Biochemist: The target is the manganese transport regulator from Bacillota: MKKSFHTVRGYQLLEQKKKTLTPAMEDYLEMIYRASLKDGYIRITTLSALLNVRAPSATKMVQKLTGLGLLHYKKYGIVFLTESGKEIGQFLLERHNTVEKFLKFLGVGENLLVETELIEHNISLHTLQLLGSFNQFLAENPYIREQFEHFKKAQTKKETNEPRRSEATQRGKQPFIP

The starting minibinder is: MLNPKLTAEEFWEELLDLFYLAFDIYFEAKGLSEEQFREFMEEFAKEAPEFKKLAIKFYYENIAQ

Structural biologist: Every structure and every effect on binding here is a computational prediction, with nothing measured.

Biochemist: In the first trial, binder Ser33 goes to Met, Phe40 to Arg and Phe51 to Lys. How does binding compare with the start?

Structural biologist: It is predicted to be far weaker, so the start remains the incumbent. Ser33 lies against target Pro163, Phe40 against target Phe148, Phe151 and Gln155, and Phe51 against target Tyr143, Ile144 and Gln147. The variant cannot be placed reliably. Charges probably suit that largely hydrophobic surface poorly, though no substitution is isolated.

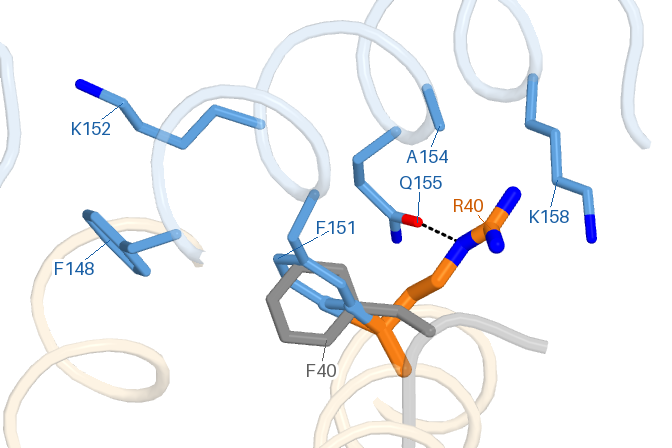
Binder Phe40 to Arg near target Phe148, Phe151 and Gln155, with the old side chain gray, the new one orange and target residues blue. The close-ups each come from a single predicted structure, whose polar contacts are dashed; only those that persist from model to model count as bonds in the text.

Biochemist: Does changing Ser33 to Tyr and Met41 to Ile damage binding?

Structural biologist: It does; predicted binding suffers greatly, and the pose becomes uncertain. Tyrosine might crowd the binder's loop against target Pro163. Met41 has no consistent target contact, but a beta-branched isoleucine could strain its helix.

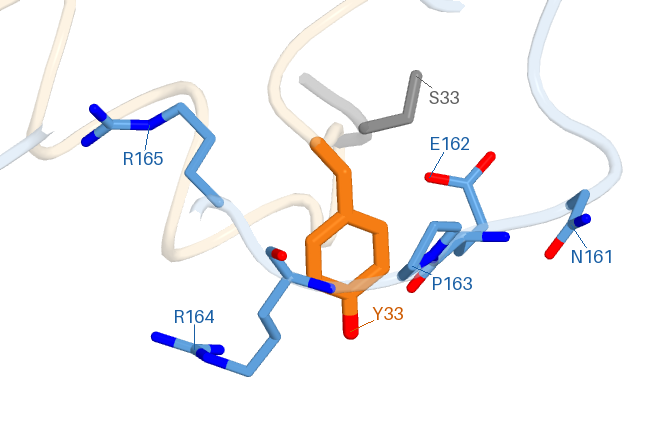
Binder Ser33 to Tyr, overlaid on the incumbent's pose near target Pro163 and Arg165.

Biochemist: Do Leu18 to Ile, Glu28 to Tyr and Leu54 to Ser gain affinity?

Structural biologist: No, computed affinity falls. Leu18 nestles against target Leu130, Leu131 and Phe134, Glu28 pairs with target Arg165, and Leu54 meets target Phe137, Asn141 and Ile144. No dependable pose emerges, but tyrosine cannot keep the salt bridge, and serine offers little hydrophobic surface.

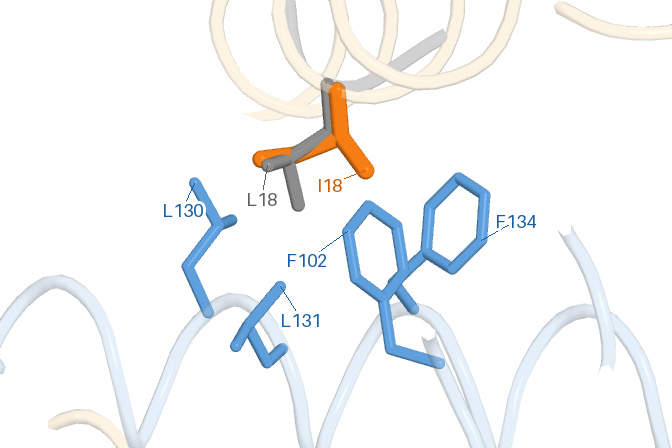
Binder Leu18 to Ile, overlaid on the incumbent's pose near target Leu130, Leu131 and Phe134.

Biochemist: How does the variant with Ala22 to Phe and Phe58 to Leu bind?

Structural biologist: Far more weakly than the incumbent, by prediction, with no settled arrangement. Ala22 sits against target Phe102 and Leu106, where a ring may not fit. Phe58 spans target Ser133, Gln136, Phe137 and Glu140, which leucine may cover less well.

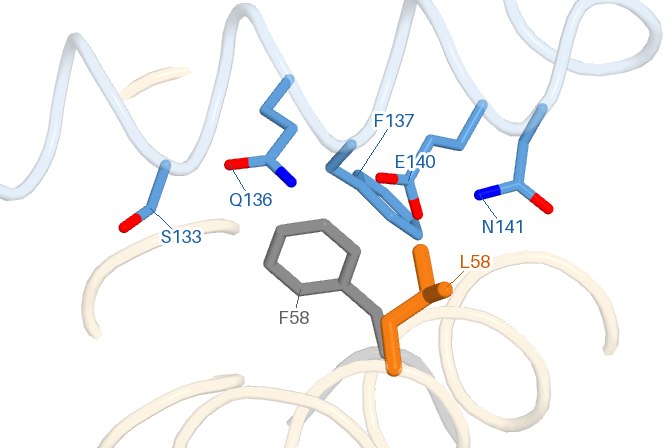
Binder Phe58 to Leu, overlaid on the incumbent's pose near target Gln136, Phe137 and Glu140.

Biochemist: Assess whether Leu2 to Ser with Phe11 to His damages binding.

Structural biologist: It does; modelled binding suffers badly, leaving the new contacts unclear. Leu2 rests on target Gln129 and Leu130, and Phe11 on target Ser133. Making both more polar plausibly loosens this end of the interface.

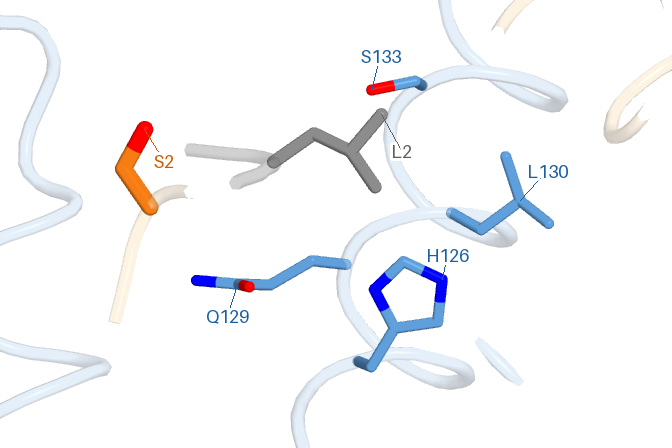
Binder Leu2 to Ser, overlaid on the incumbent's pose near target Gln129 and Leu130.

Biochemist: Is Arg38 to Lys with Glu39 to Asn a gain in affinity?

Structural biologist: Yes, predicted affinity improves, and both substitutions carry forward. Position 38 has no consistent target partner either way. Position 39 trades a salt bridge with target Lys158 for packing against it. Binder Phe51 gains target Phe151, while binder Met1 loses its backbone hydrogen bond to target Gln129 and binder Leu2 leaves target Leu130. These mixed changes don't clearly explain the gain.

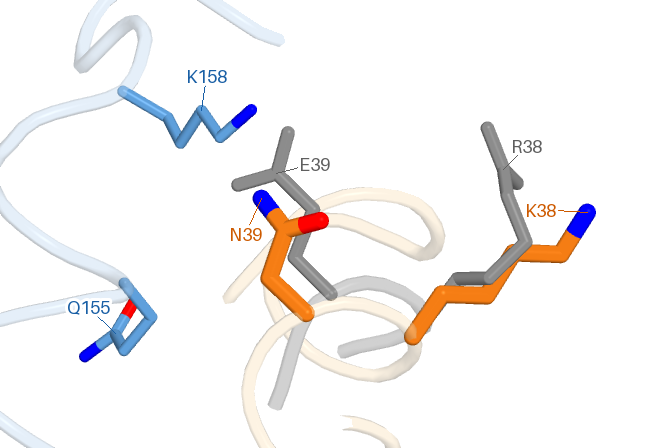
Binder Glu39 to Asn and Arg38 to Lys, with target Gln155 and Lys158.

Biochemist: Describe binding after Leu2 to His, Ala22 to Glu and Phe27 to Tyr.

Structural biologist: It is expected to be much weaker than the new incumbent's, with no trustworthy pose. Leu2 contacts target His126 and Gln129, while Phe27 lacks a steady target partner. Glu22 would bring charge beside target Phe102 and Leu106, a likely cost that this trial cannot separate from the others.

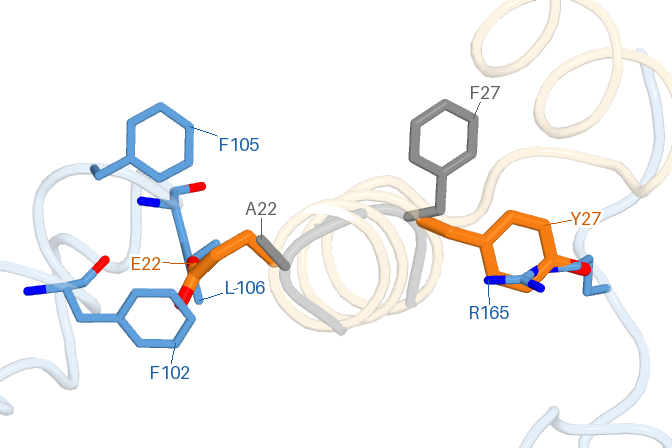
Binder Ala22 to Glu and Phe27 to Tyr, overlaid on the incumbent's pose with target Phe102, Leu106 and Arg165.

Biochemist: Does Glu43 to Ala harm binding?

Structural biologist: It does; predicted binding drops sharply, and the binder no longer docks convincingly. Glu43 leans on target Phe151, so its methylene groups may supply packing that alanine cannot, though that hardly accounts for so large a loss.

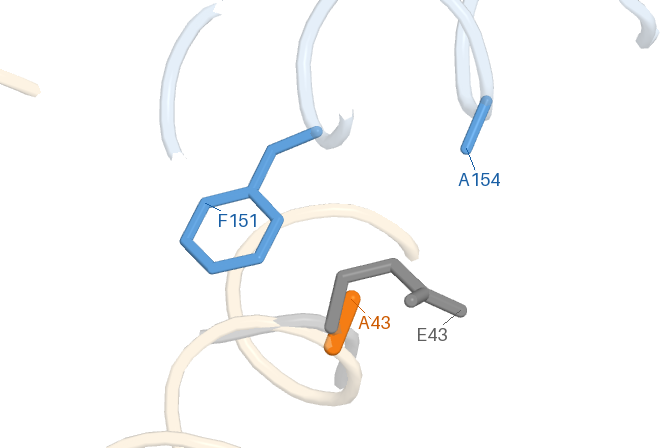
Binder Glu43 to Ala, overlaid on the incumbent's pose near target Phe151 and Ala154.

Biochemist: Is Leu54 to Ala a gain-of-affinity substitution?

Structural biologist: No, it reduces computed affinity. Alanine keeps target Phe137 but no longer reaches target Asn141 or Ile144. Binder Phe44, Glu47 and Phe51 also lose target Phe151, although binder Met1 regains its hydrogen bond. Leucine's reach apparently helps seat the binder's second helix.

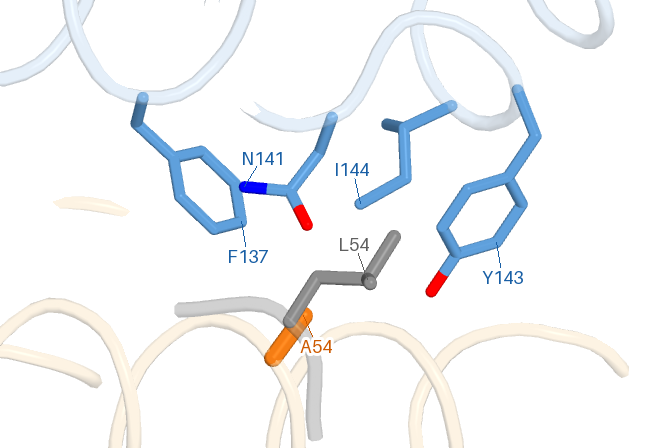
Binder Leu54 to Ala, with target Phe137, Asn141 and Ile144.

Biochemist: How does the Glu42 to Lys variant bind?

Structural biologist: About as the incumbent does in the prediction, so it isn't adopted. Neither side chain steadily engages the target, which may be why reversing the charge matters little. Binder Leu2 does recover target Leu130.

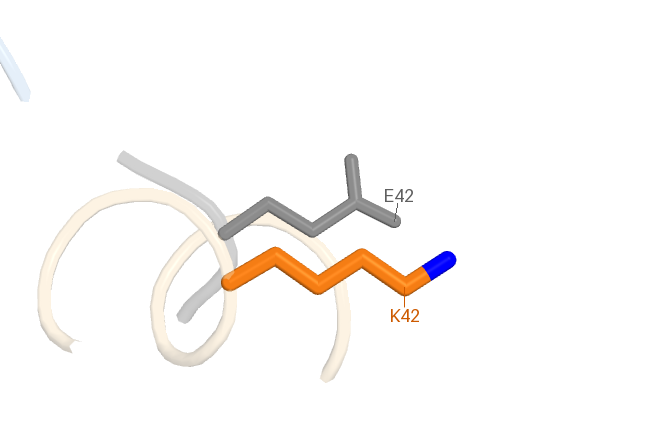
Binder Glu42 to Lys, with no target residue close enough to draw.

Biochemist: Do Glu34 to Lys, Glu35 to Leu and Leu54 to Val damage binding?

Structural biologist: They do; modelled binding suffers severely, and the placement is unreliable. Leu35 would remove a like-charge pairing with target Glu162, but Lys34 could create another with target Arg165, which Glu34 touches. Valine, like alanine, may also fall short of target Ile144.

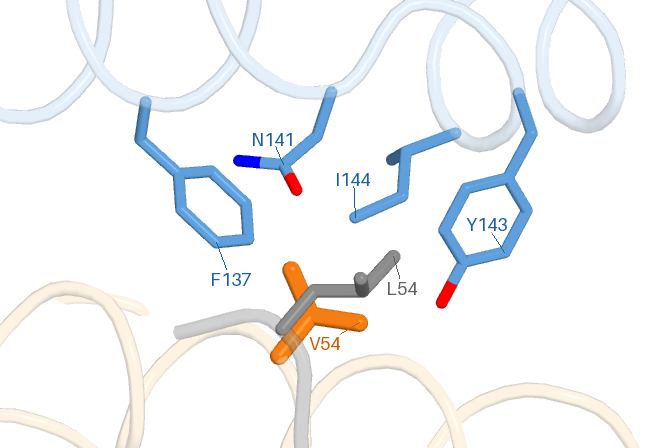
Binder Leu54 to Val, with target Phe137, Asn141 and Ile144.

Biochemist: Does Asn62 to His raise affinity?

Structural biologist: Yes, predicted affinity improves, and His62 joins the incumbent. It keeps asparagine's hydrogen bond to target Gln136 and adds hydrogen bonding and packing with target Glu140. A ring that donates and accepts hydrogen bonds seems suited to this polar edge. Binder Met1 and Leu2 also regain target Gln129 and Leu130, respectively.

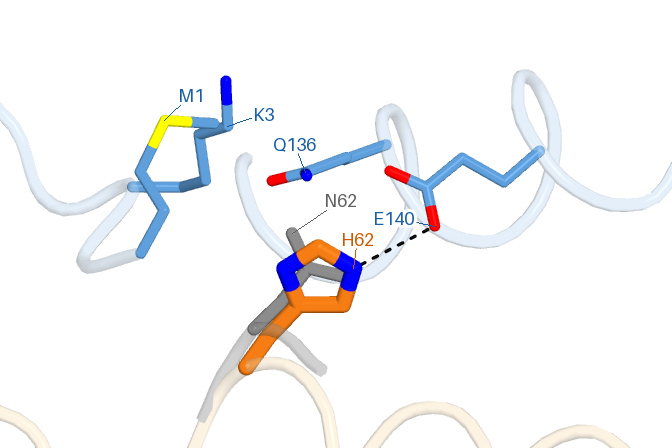
Binder Asn62 to His, with target Gln136 and Glu140.

Biochemist: Describe binding with Glu14 to Thr, Asp17 to Trp and Tyr26 to Phe.

Structural biologist: It is computed to be far weaker than the incumbent's. Thr14 keeps target Leu130 but loses the hydrogen bond to target His126. Phe26 keeps target Lys152 and gains target Thr156, but gives up target Leu106 and a hydrogen bond to target Gln155. Position 17, previously without a steady partner, only grazes target Ile177. Binder Leu18 and Glu47 also shed packing, so the cost may be spread out.

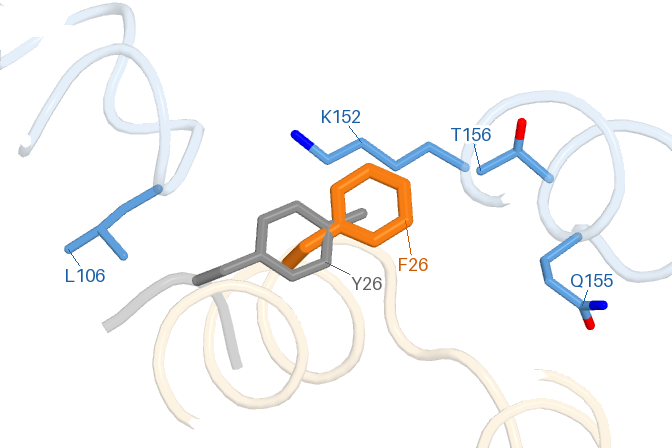
Binder Tyr26 to Phe, with target Leu106, Lys152, Gln155 and Thr156.

Biochemist: Is Tyr20 to Ile with Asn39 to Asp damaging?

Structural biologist: It is; predicted binding falls steeply, with no clear pose. Tyr20 lies against target Gln174, and Asn39 just brushes target Lys158. Such peripheral contacts don't explain the size of the loss.

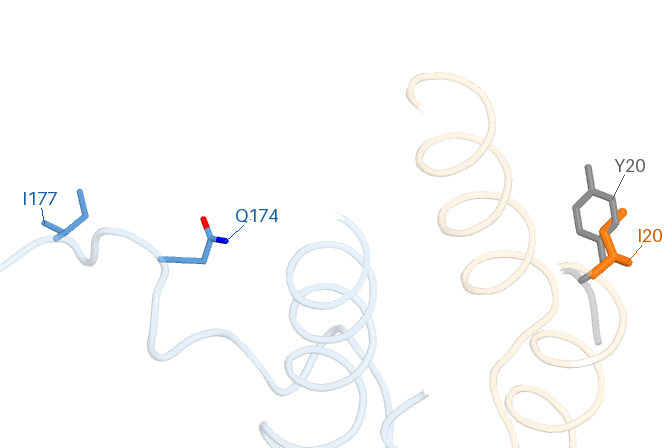
Binder Tyr20 to Ile, with target Gln174 and Ile177.

Biochemist: Do Leu18 to Ala, Phe19 to Gln and Glu50 to Asp increase affinity?

Structural biologist: No, expected affinity is greatly reduced, and the complex is poorly defined. Leu18 and Phe19 together cover target Leu130, Leu131, Phe134, Phe137, Ile144 and Phe148, whereas Glu50 scarcely reaches target Tyr143. Stripping hydrophobic bulk from the core is the likeliest cause.

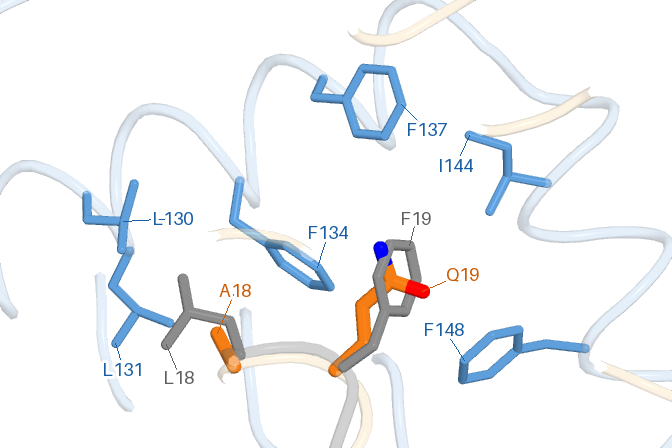
Binder Phe19 to Gln and Leu18 to Ala, overlaid on the incumbent's pose near target Leu130, Phe134 and Phe137.

Biochemist: How does the variant with Met1 to Ser, Asn3 to Leu and Glu42 to Lys bind?

Structural biologist: It is predicted to bind more tightly than the incumbent, and all three are kept. Position 1 loses its backbone hydrogen bond and only skims target Gln129. Positions 3 and 42, previously without steady partners, lightly touch target His126 and Asn161, respectively, while binder Glu14 loses its hydrogen bond to that histidine. The contacts leave the gain unexplained. Lys42 alone changes little in an earlier incumbent, which hints at the N-terminal pair without proving it.

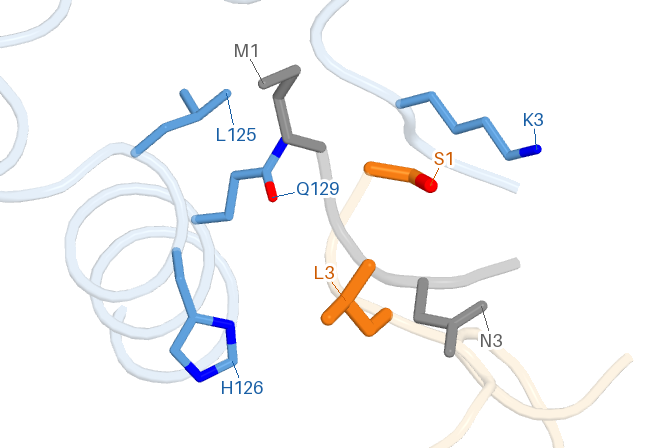
Binder Met1 to Ser and Asn3 to Leu, with target His126 and Gln129.

Biochemist: Which design is best overall?

Structural biologist: That one, predicted to bind far better than the start. It carries Ser1, Leu3, Lys38, Asn39, Lys42 and His62: SLLPKLTAEEFWEELLDLFYLAFDIYFEAKGLSEEQFKNFMKEFAKEAPEFKKLAIKFYYEHIAQ

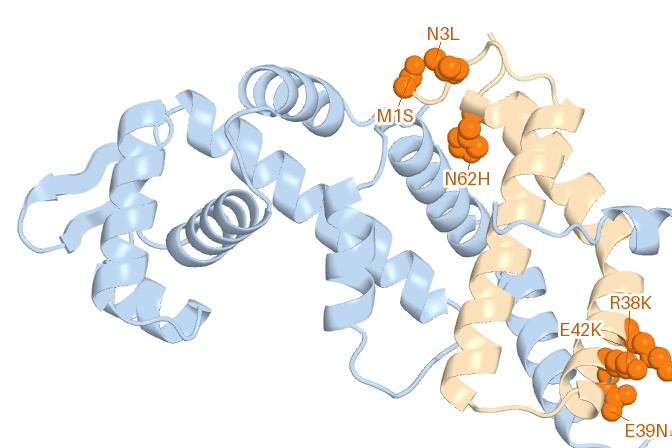
The final complex, with the target pale blue, the binder pale orange and side chains that differ from the start as orange spheres.

Biochemist: What does this target want from a binder?

Structural biologist: The predictions favor a broad hydrophobic face against its phenylalanine-rich helices. On the binder's first helix, Leu15, Leu18 and Phe19 gather around target Phe134, with a small Ala22 beside target Phe102. On the second, aromatic Phe40, Phe44 and Phe51 cover target Phe148 and Phe151, while Leu54 and Phe58 meet target Phe137.

Single substitutions give the clearest guidance: keep the longer Glu43 and Leu54 rather than alanine, and prefer histidine at 62 for hydrogen bonds to target Gln136 and Glu140. The combined trials argue, less decisively, against shrinking the core side chains, making them polar or charged, or enlarging position 22. The predicted gains come from the binder's ends and periphery, with its hydrophobic face left intact.